Engineer: The target is the ribonuclease P protein component from Pseudomonadota.

Target sequence: MARIARLKQRSEFLRAASQGRKWATRGLVLQAVPSPASDPPAGVPTEPRIGFTASKRVGGAVERNRAKRRLRAAVDRVIPDHAARGYDYVVIARPETLGRPFDALVGDLRAALGRLGLDRLAAPKDRDTGSPASEPPVPRRTSPEARNE

Starting nanobody: QVQLVESGGGLVQPGGSLRLSCAASGFSFNLFNMNWVRQPPGKGLEWVSGIGGATGATTYADSVEGRFTIIRDNDKKMVYLQMTSLKTEDTAVYYCAREGREGEGGEKIKLDVEGQGTQVTVSS

The predicted pose of the binder on its target:
Amino acid sequence: MARIARLKQRSEFLRAASQGRKWATRGLVLQAVPSPASDPPAGVPTEPRIGFTASKRVGGAVERNRAKRRLRAAVDRVIPDHAARGYDYVVIARPETLGRPFDALVGDLRAALGRLGLDRLAAPKDRDTGSPASEPPVPRRTSPEARNE
Amino acid sequence: QVQLVESGGGLVQPGGSLRLSCAASGFSFNLFNMNWVRQPPGKGLEWVSGIGGATGATTYADSVEGRFTIIRDNDKKMVYLQMTSLKTEDTAVYYCAREGREGEGGEKIKLDVEGQGTQVTVSS
Repeated sequence: MARIARLKQRSEFLRAASQGRKWATRGLVLQAVPSPASDPPAGVPTEPRIGFTASKRVGGAVERNRAKRRLRAAVDRVIPDHAARGYDYVVIARPETLGRPFDALVGDLRAALGRLGLDRLAAPKDRDTGSPASEPPVPRRTSPEARNE
Repeated sequence: QVQLVESGGGLVQPGGSLRLSCAASGFSFNLFNMNWVRQPPGKGLEWVSGIGGATGATTYADSVEGRFTIIRDNDKKMVYLQMTSLKTEDTAVYYCAREGREGEGGEKIKLDVEGQGTQVTVSS
């Protein structure tokens, strides 16, 4: 029986937050960052590793732990089949995590994976947020001088 | 810092072909969905095509589907746009664009156009 590996160290969470991407849904925020072990010899990406966090806005320790348990259950349902290998993920509880129906949390996680391009079961046109009509991205021009940071 | 450098444009007759290239640096390339956008003369930016970082899933604007192919090479940090059956309406400056680092459901996806672009002119 395979178990999903966990992120445990603060530095792993900080790396996901500082170097990764994130997508917010109603019931959770998903961060993703390439695994630091993703430099193996070619051909074998590392299995996903998952971290859980909850901000103080979720509530006290009891509320945060309950929110994390709900997210862990959603992760167990979704990550083995859907999450791209070679990445670390952090799932962040929001206040609505506590009251959101479980199937909706599962849907939120799948949607976030799809939106970030990390759902390995998604069809090409299904990577959008669930709208049946394809909505093209909105291009915007940035100043060349603003890129020098 | 993020840098995207486009190349491969030129003058071509209708029905012709071109392959555009985009060299990327300054970010974790394989984490991001990448896109091509274009700006026709006197018009605003319009989205052309996108490709997923991990999955390689592709999408195309209706006006180019079947004629353009987006390709990425994560090892070389390159994005390409193979264009065939070019039409005069494809005349534009073409830009490579990265999806933003952050987003939220219910909002449109934003693309940051960073580079100088590469000119494609389709004229008889």

Analyst: Every structure and outcome here is computed, with effects drawn from comparing predicted interfaces rather than from measurement.

Engineer: I only have budget for variants that improve binding. Does the first trial, G103A with I109L, qualify?

Analyst: It doesn't; predicted binding goes down. Both positions, numbered sequentially along the nanobody, sit in its third binding loop, CDR3. G103 makes backbone hydrogen bonds with target K22 and A24, while I109 rests against target R115 and P137 and bonds to the backbone of V138. The variant has no reliable pose, and neither edit can be blamed alone. The start remains the working design.

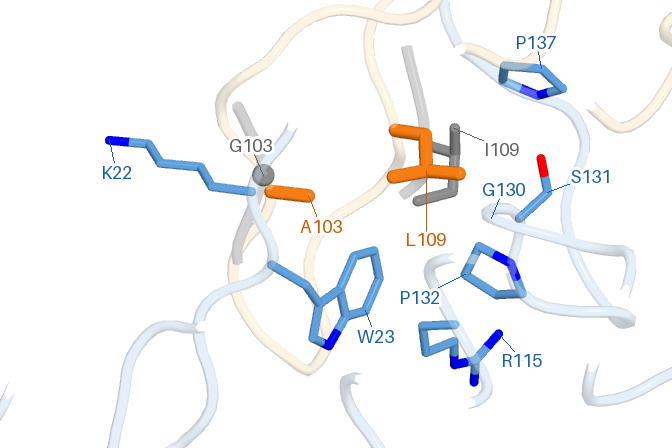
G103A and I109L near target K22, W23, R115 and P137, with old side chains gray, new ones orange and target residues blue. In every panel, a dashed line is a polar contact in that particular model; the text counts only contacts that most of the models share.

Engineer: Does T59N with L111G strengthen or weaken the complex?

Analyst: It weakens the predicted complex. Binder T59 only grazes target R127, but L111 lies against target P137 and pairs with the backbone of V138 and R140. Glycine may remove that packing and loosen the chain, though the variant's placement is too uncertain to tell.

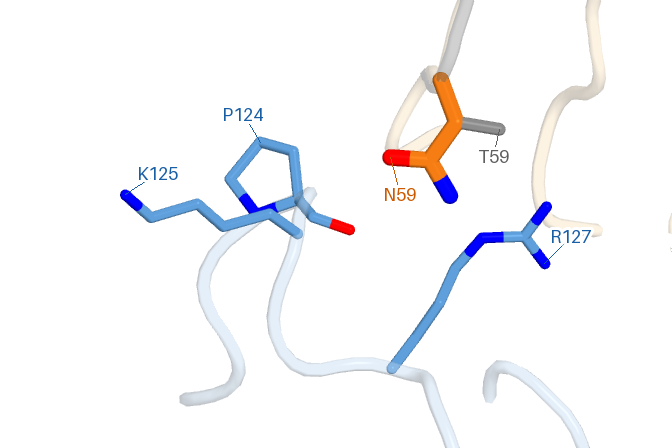
T59N laid onto the earlier design's pose, near target P124, K125 and R127.

Engineer: Assume G103I is introduced alone. Is binding predicted to drop?

Analyst: Yes, it is predicted to drop, and no dependable pose emerges. A bulky, branched residue may fit poorly where the binder's glycine pairs with the target strand at K22 and A24.

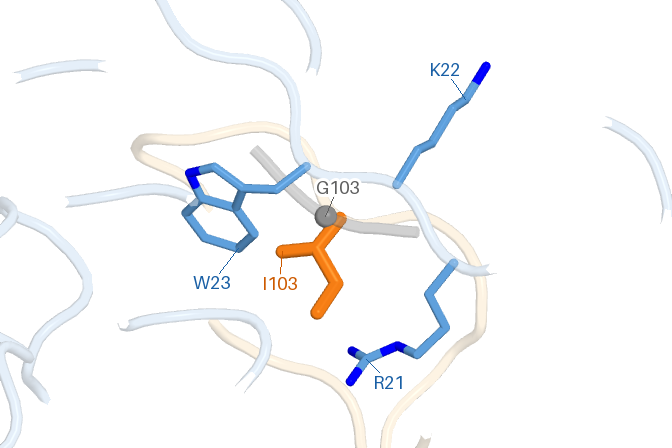
G103I beside target R21, K22 and W23.

Engineer: Is binding diminished with A54V and I109P?

Analyst: Yes, modelled binding is diminished. A54, in the binder's CDR2, only brushes target Y87, G117 and L118. Proline at 109 lacks a backbone amide hydrogen, so it could disrupt the pairing with target V138. That is an inference, since the variant cannot be placed confidently.

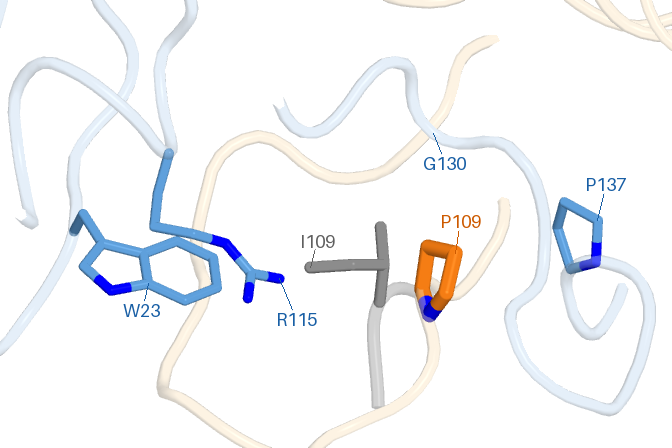
I109P near target W23, R115 and P137.

Engineer: Is A57F a favourable change for binding?

Analyst: No, it is predicted to be unfavourable. This CDR2 alanine sits against target P124. A phenyl ring may be too large there, but there is no trustworthy pose to confirm it.

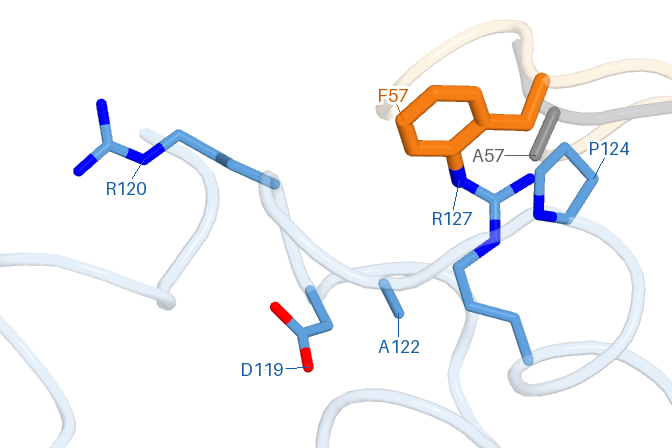
A57F near target R120, A122 and P124.

Engineer: How does K108P affect recognition of the target?

Analyst: Predicted recognition improves, and this becomes the working design. Lysine and proline both lie against target V138, while binder L31 loses its contact with target A32, and binder W47 with target P136. The contacts don't explain the gain. Proline may stiffen CDR3 just before the stretch that pairs with the target's strand.

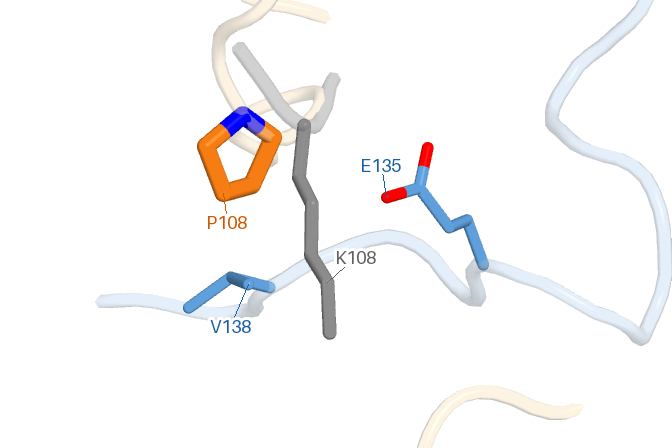
K108P beside target E135 and V138.

Engineer: On that background, does A54V with I109P qualify as an improvement?

Analyst: It doesn't; predicted binding falls sharply. Binder I109 now touches target W23 as well as R115 and P137, and still bonds to V138. The variant again has no reliable pose, so P108 does not rescue this pair.

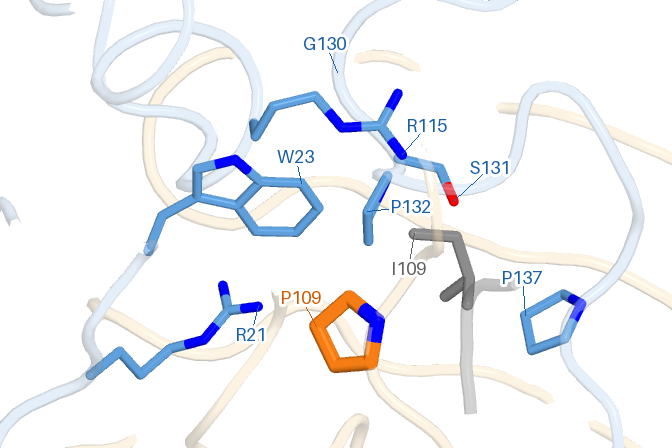
I109P among target R21, W23, R115 and P137.

Engineer: Does L31S with G103W strengthen or weaken the complex?

Analyst: It greatly weakens the modelled complex, leaving the placement uncertain. L31, in the binder's CDR1, nestles against target G20, R21 and Y87, and serine offers much less nonpolar surface. Tryptophan also puts great bulk where binder G103 pairs with the target's backbone. Either or both could be responsible.

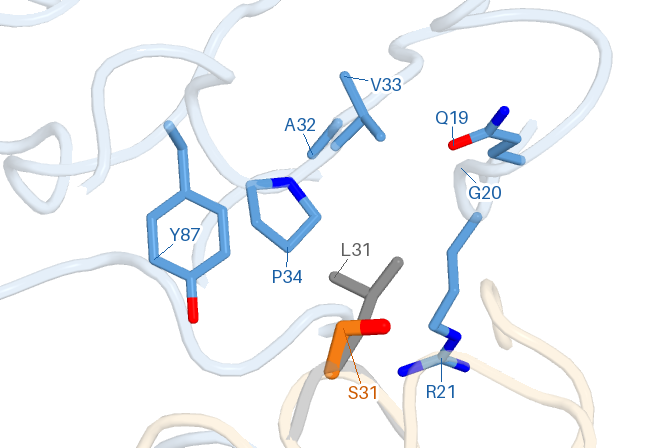
L31S laid onto the earlier design's pose, near target G20, R21 and Y87.

Engineer: Assume A54V and G105E are introduced together. Is binding predicted to drop?

Analyst: No, it's predicted to rise by a large margin, and both edits join the working design. Binder V54 settles against target G117 and L118, which alanine hardly reaches. In CDR3, E105 keeps the backbone bond to target A24 and adds a hydrogen bond to the backbone of target R26, despite the like charge of target D108 nearby. Both gain contacts, so the credit cannot be divided.

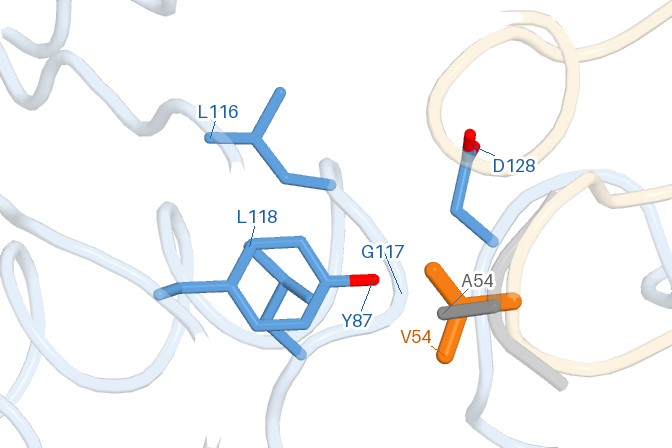
A54V beside target Y87, G117 and L118.

Engineer: Is binding diminished in the T58Y variant?

Analyst: Yes, predicted binding is diminished. Binder T58, in CDR2, has no lasting contact with the target, and tyrosine merely skims target K125. The ring gains little, but the contacts don't account for the loss.

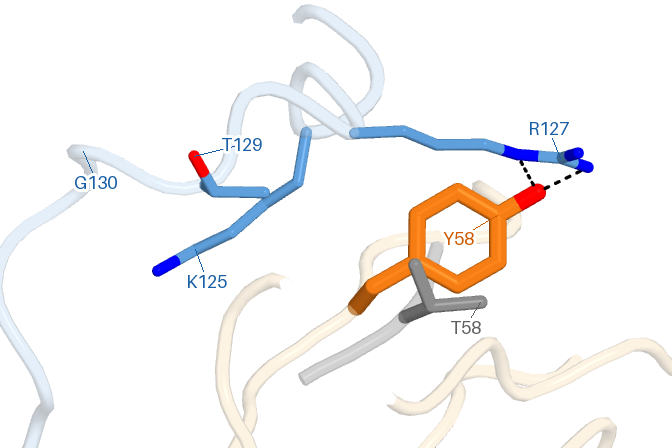
T58Y near target K125, R127 and T129.

Engineer: Is G103I with I109F favourable?

Analyst: No, it is predicted to be strongly unfavourable. Both edits enlarge binder residues that pair with target strands, G103 at K22 and A24, and I109 at V138. Crowding is plausible, although no dependable pose shows it.

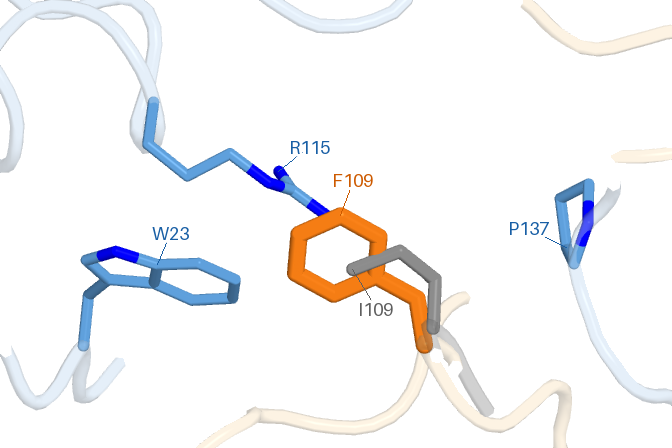
I109F laid onto the earlier design's pose, near target W23, R115 and P137.

Engineer: What do V54A and E104S together do to recognition?

Analyst: Modelled recognition suffers badly. Back at alanine, binder position 54 only grazes target G117 and L118. Binder E104 rests on target A24 and forms a salt bridge with target R94, whereas serine loses the bridge and just brushes W23 and A24. The pose shifts, with binder T55 leaving target R127 and binder E105 meeting target T25. Both shorter side chains give up contacts, so this does not isolate the valine's worth.

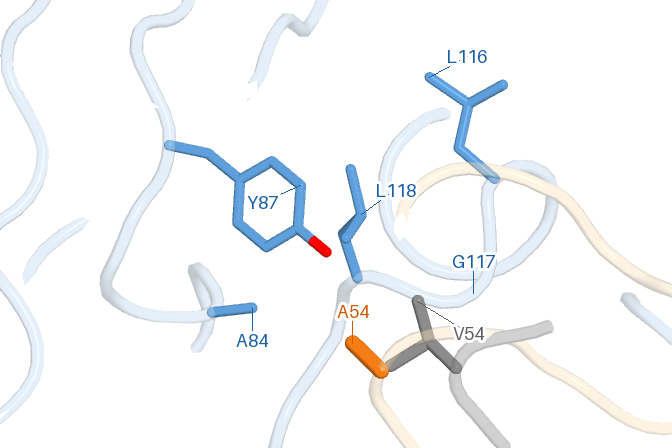
V54A near target A84, Y87, G117 and L118.

Engineer: Does E99D with K110R earn a place in my budget?

Analyst: It doesn't; computed binding goes down steeply. E99, early in the binder's CDR3, forms salt bridges with target R21 and R115. Aspartate keeps the charge but is a carbon shorter and scarcely meets R21, suggesting that reach matters. Binder K110 lies along target R140, while its replacement only skims target V138. Other contacts rearrange too, including loss of the bridge from binder E104 to target R94, so neither edit takes sole blame.

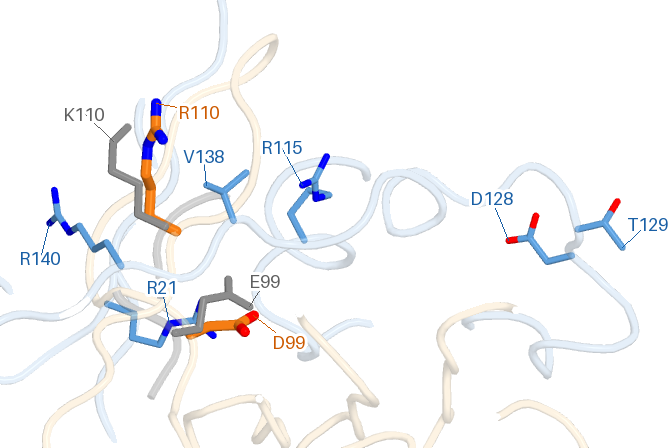
E99D and K110R with target R21, R115, V138 and R140.

Engineer: Does G53P with L111I strengthen or weaken the complex?

Analyst: It strengthens the predicted complex, and both edits enter the working design. Binder G53 has no steady partner, but proline rests against target G117 and may stiffen CDR2. Binder I111 keeps leucine's contacts with target P137, V138 and R140. The pose shifts: binder N30 gains a hydrogen bond to target Y87, and binder L31 reaches target A32 and P34. Binder V54, T55 and E104 let go of target G117, R127 and R94, respectively. Which edit drives the gain is unresolved.

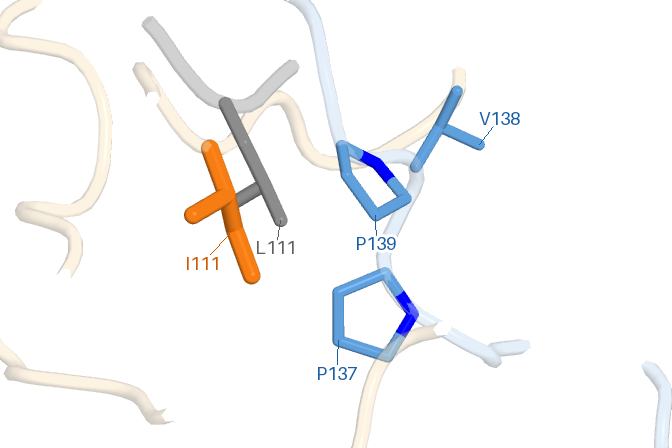
L111I beside target P137, V138 and P139.

Engineer: Assume G103R is introduced. Is binding predicted to drop?

Analyst: Yes, it's predicted to drop a long way. The arginine keeps the backbone bonds to target K22 and A24 and touches target W23, but brings positive charge close to target R21. The pose shifts, and although binder E102 gains a salt bridge with target K22, framework residues V37, Q39 and L45 lose contacts along target P139 to R141. Repulsion may contribute, but uncharged isoleucine also loses here, so glycine's small size or flexibility is the likelier common thread.

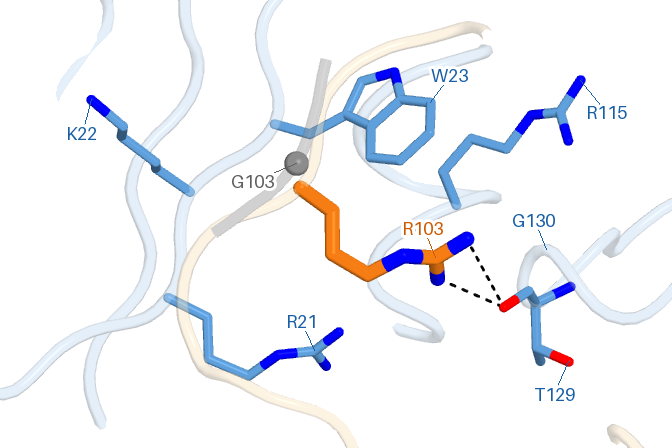
G103R near target R21, K22, W23 and R115.

Engineer: Is binding diminished with I109D and V113L?

Analyst: Yes, predicted binding is severely diminished, with no reliable pose. Aspartate might seem a match for target R115, but it removes the nonpolar surface that binder I109 lays against that residue and P137. Binder V113 pairs with the backbone of target R140 and T142, and leucine favours an extended strand less than valine does. Either effect could contribute.

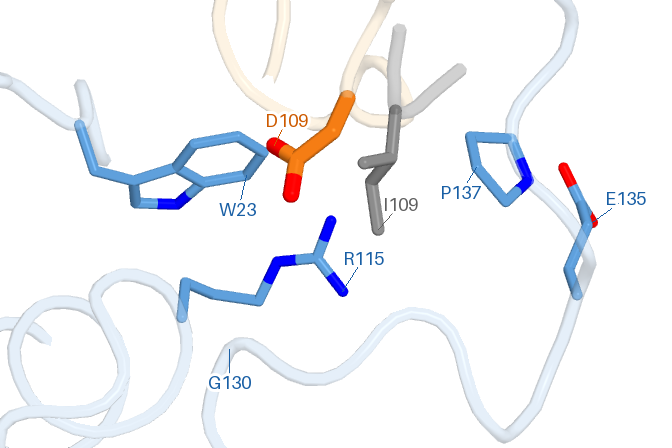
I109D near target W23, R115 and P137.

Engineer: Is K110N a favourable change?

Analyst: No, the prediction is unfavourable. Binder K110 lies against target R140 despite their like charges. Asparagine removes that repulsion but only brushes target R140 and T142. Binder E114 gains a salt bridge with target R141, while binder Q39, L45 and P108 lose contacts with the same strand. Lysine's packing may outweigh its electrostatic cost.

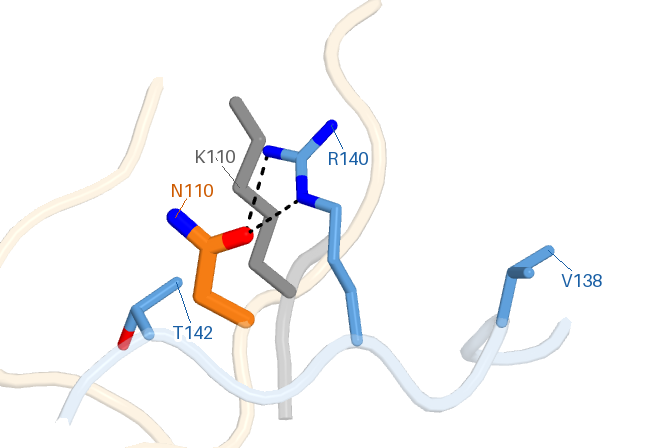
K110N beside target V138, R140 and T142.

Engineer: Which design comes out best overall?

Analyst: The working design carrying G53P, A54V, G105E, K108P and L111I. It is predicted to bind far better than the start, with a confidently modelled interface.

Final sequence: QVQLVESGGGLVQPGGSLRLSCAASGFSFNLFNMNWVRQPPGKGLEWVSGIGPVTGATTYADSVEGRFTIIRDNDKKMVYLQMTSLKTEDTAVYYCAREGREGEEGEPIKIDVEGQGTQVTVSS

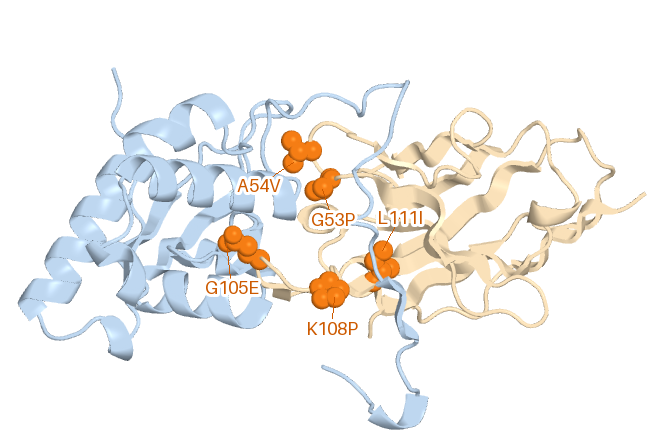
The whole final complex, with the target pale blue, the binder pale orange and side chains that differ from the start as orange spheres.

Engineer: What does this target want from a binder?

Analyst: The predictions favour a CDR3 that pairs its backbone with the target's strands. Binder R101, G103 and E105 run along target K22 to A24, while binder I109, I111 and V113 follow target V138 to T142. Glycine at 103, proline at 108 and lysine at 110 have the clearest support, because single edits test them, as they do the alanine at 57 and threonine at 58 in CDR2.

Paired edits suggest, less firmly, nonpolar side chains at binder positions 31, 109 and 111, and proline at 53 and valine at 54 against the target loop around G117 and L118. They also point to glutamate at binder 99, long enough to reach target R21, and at binder 105, bonding to the backbone of target R26.

The predictions disfavour added bulk at binder 103, aromatic rings at 57 or 58, and asparagine at 110. Every variant replacing I109 also fares worse, though always alongside another edit. Charge alone is a poor guide here: the best design tolerates like charges near E105 and K110, where those residues also supply hydrogen bonding or packing.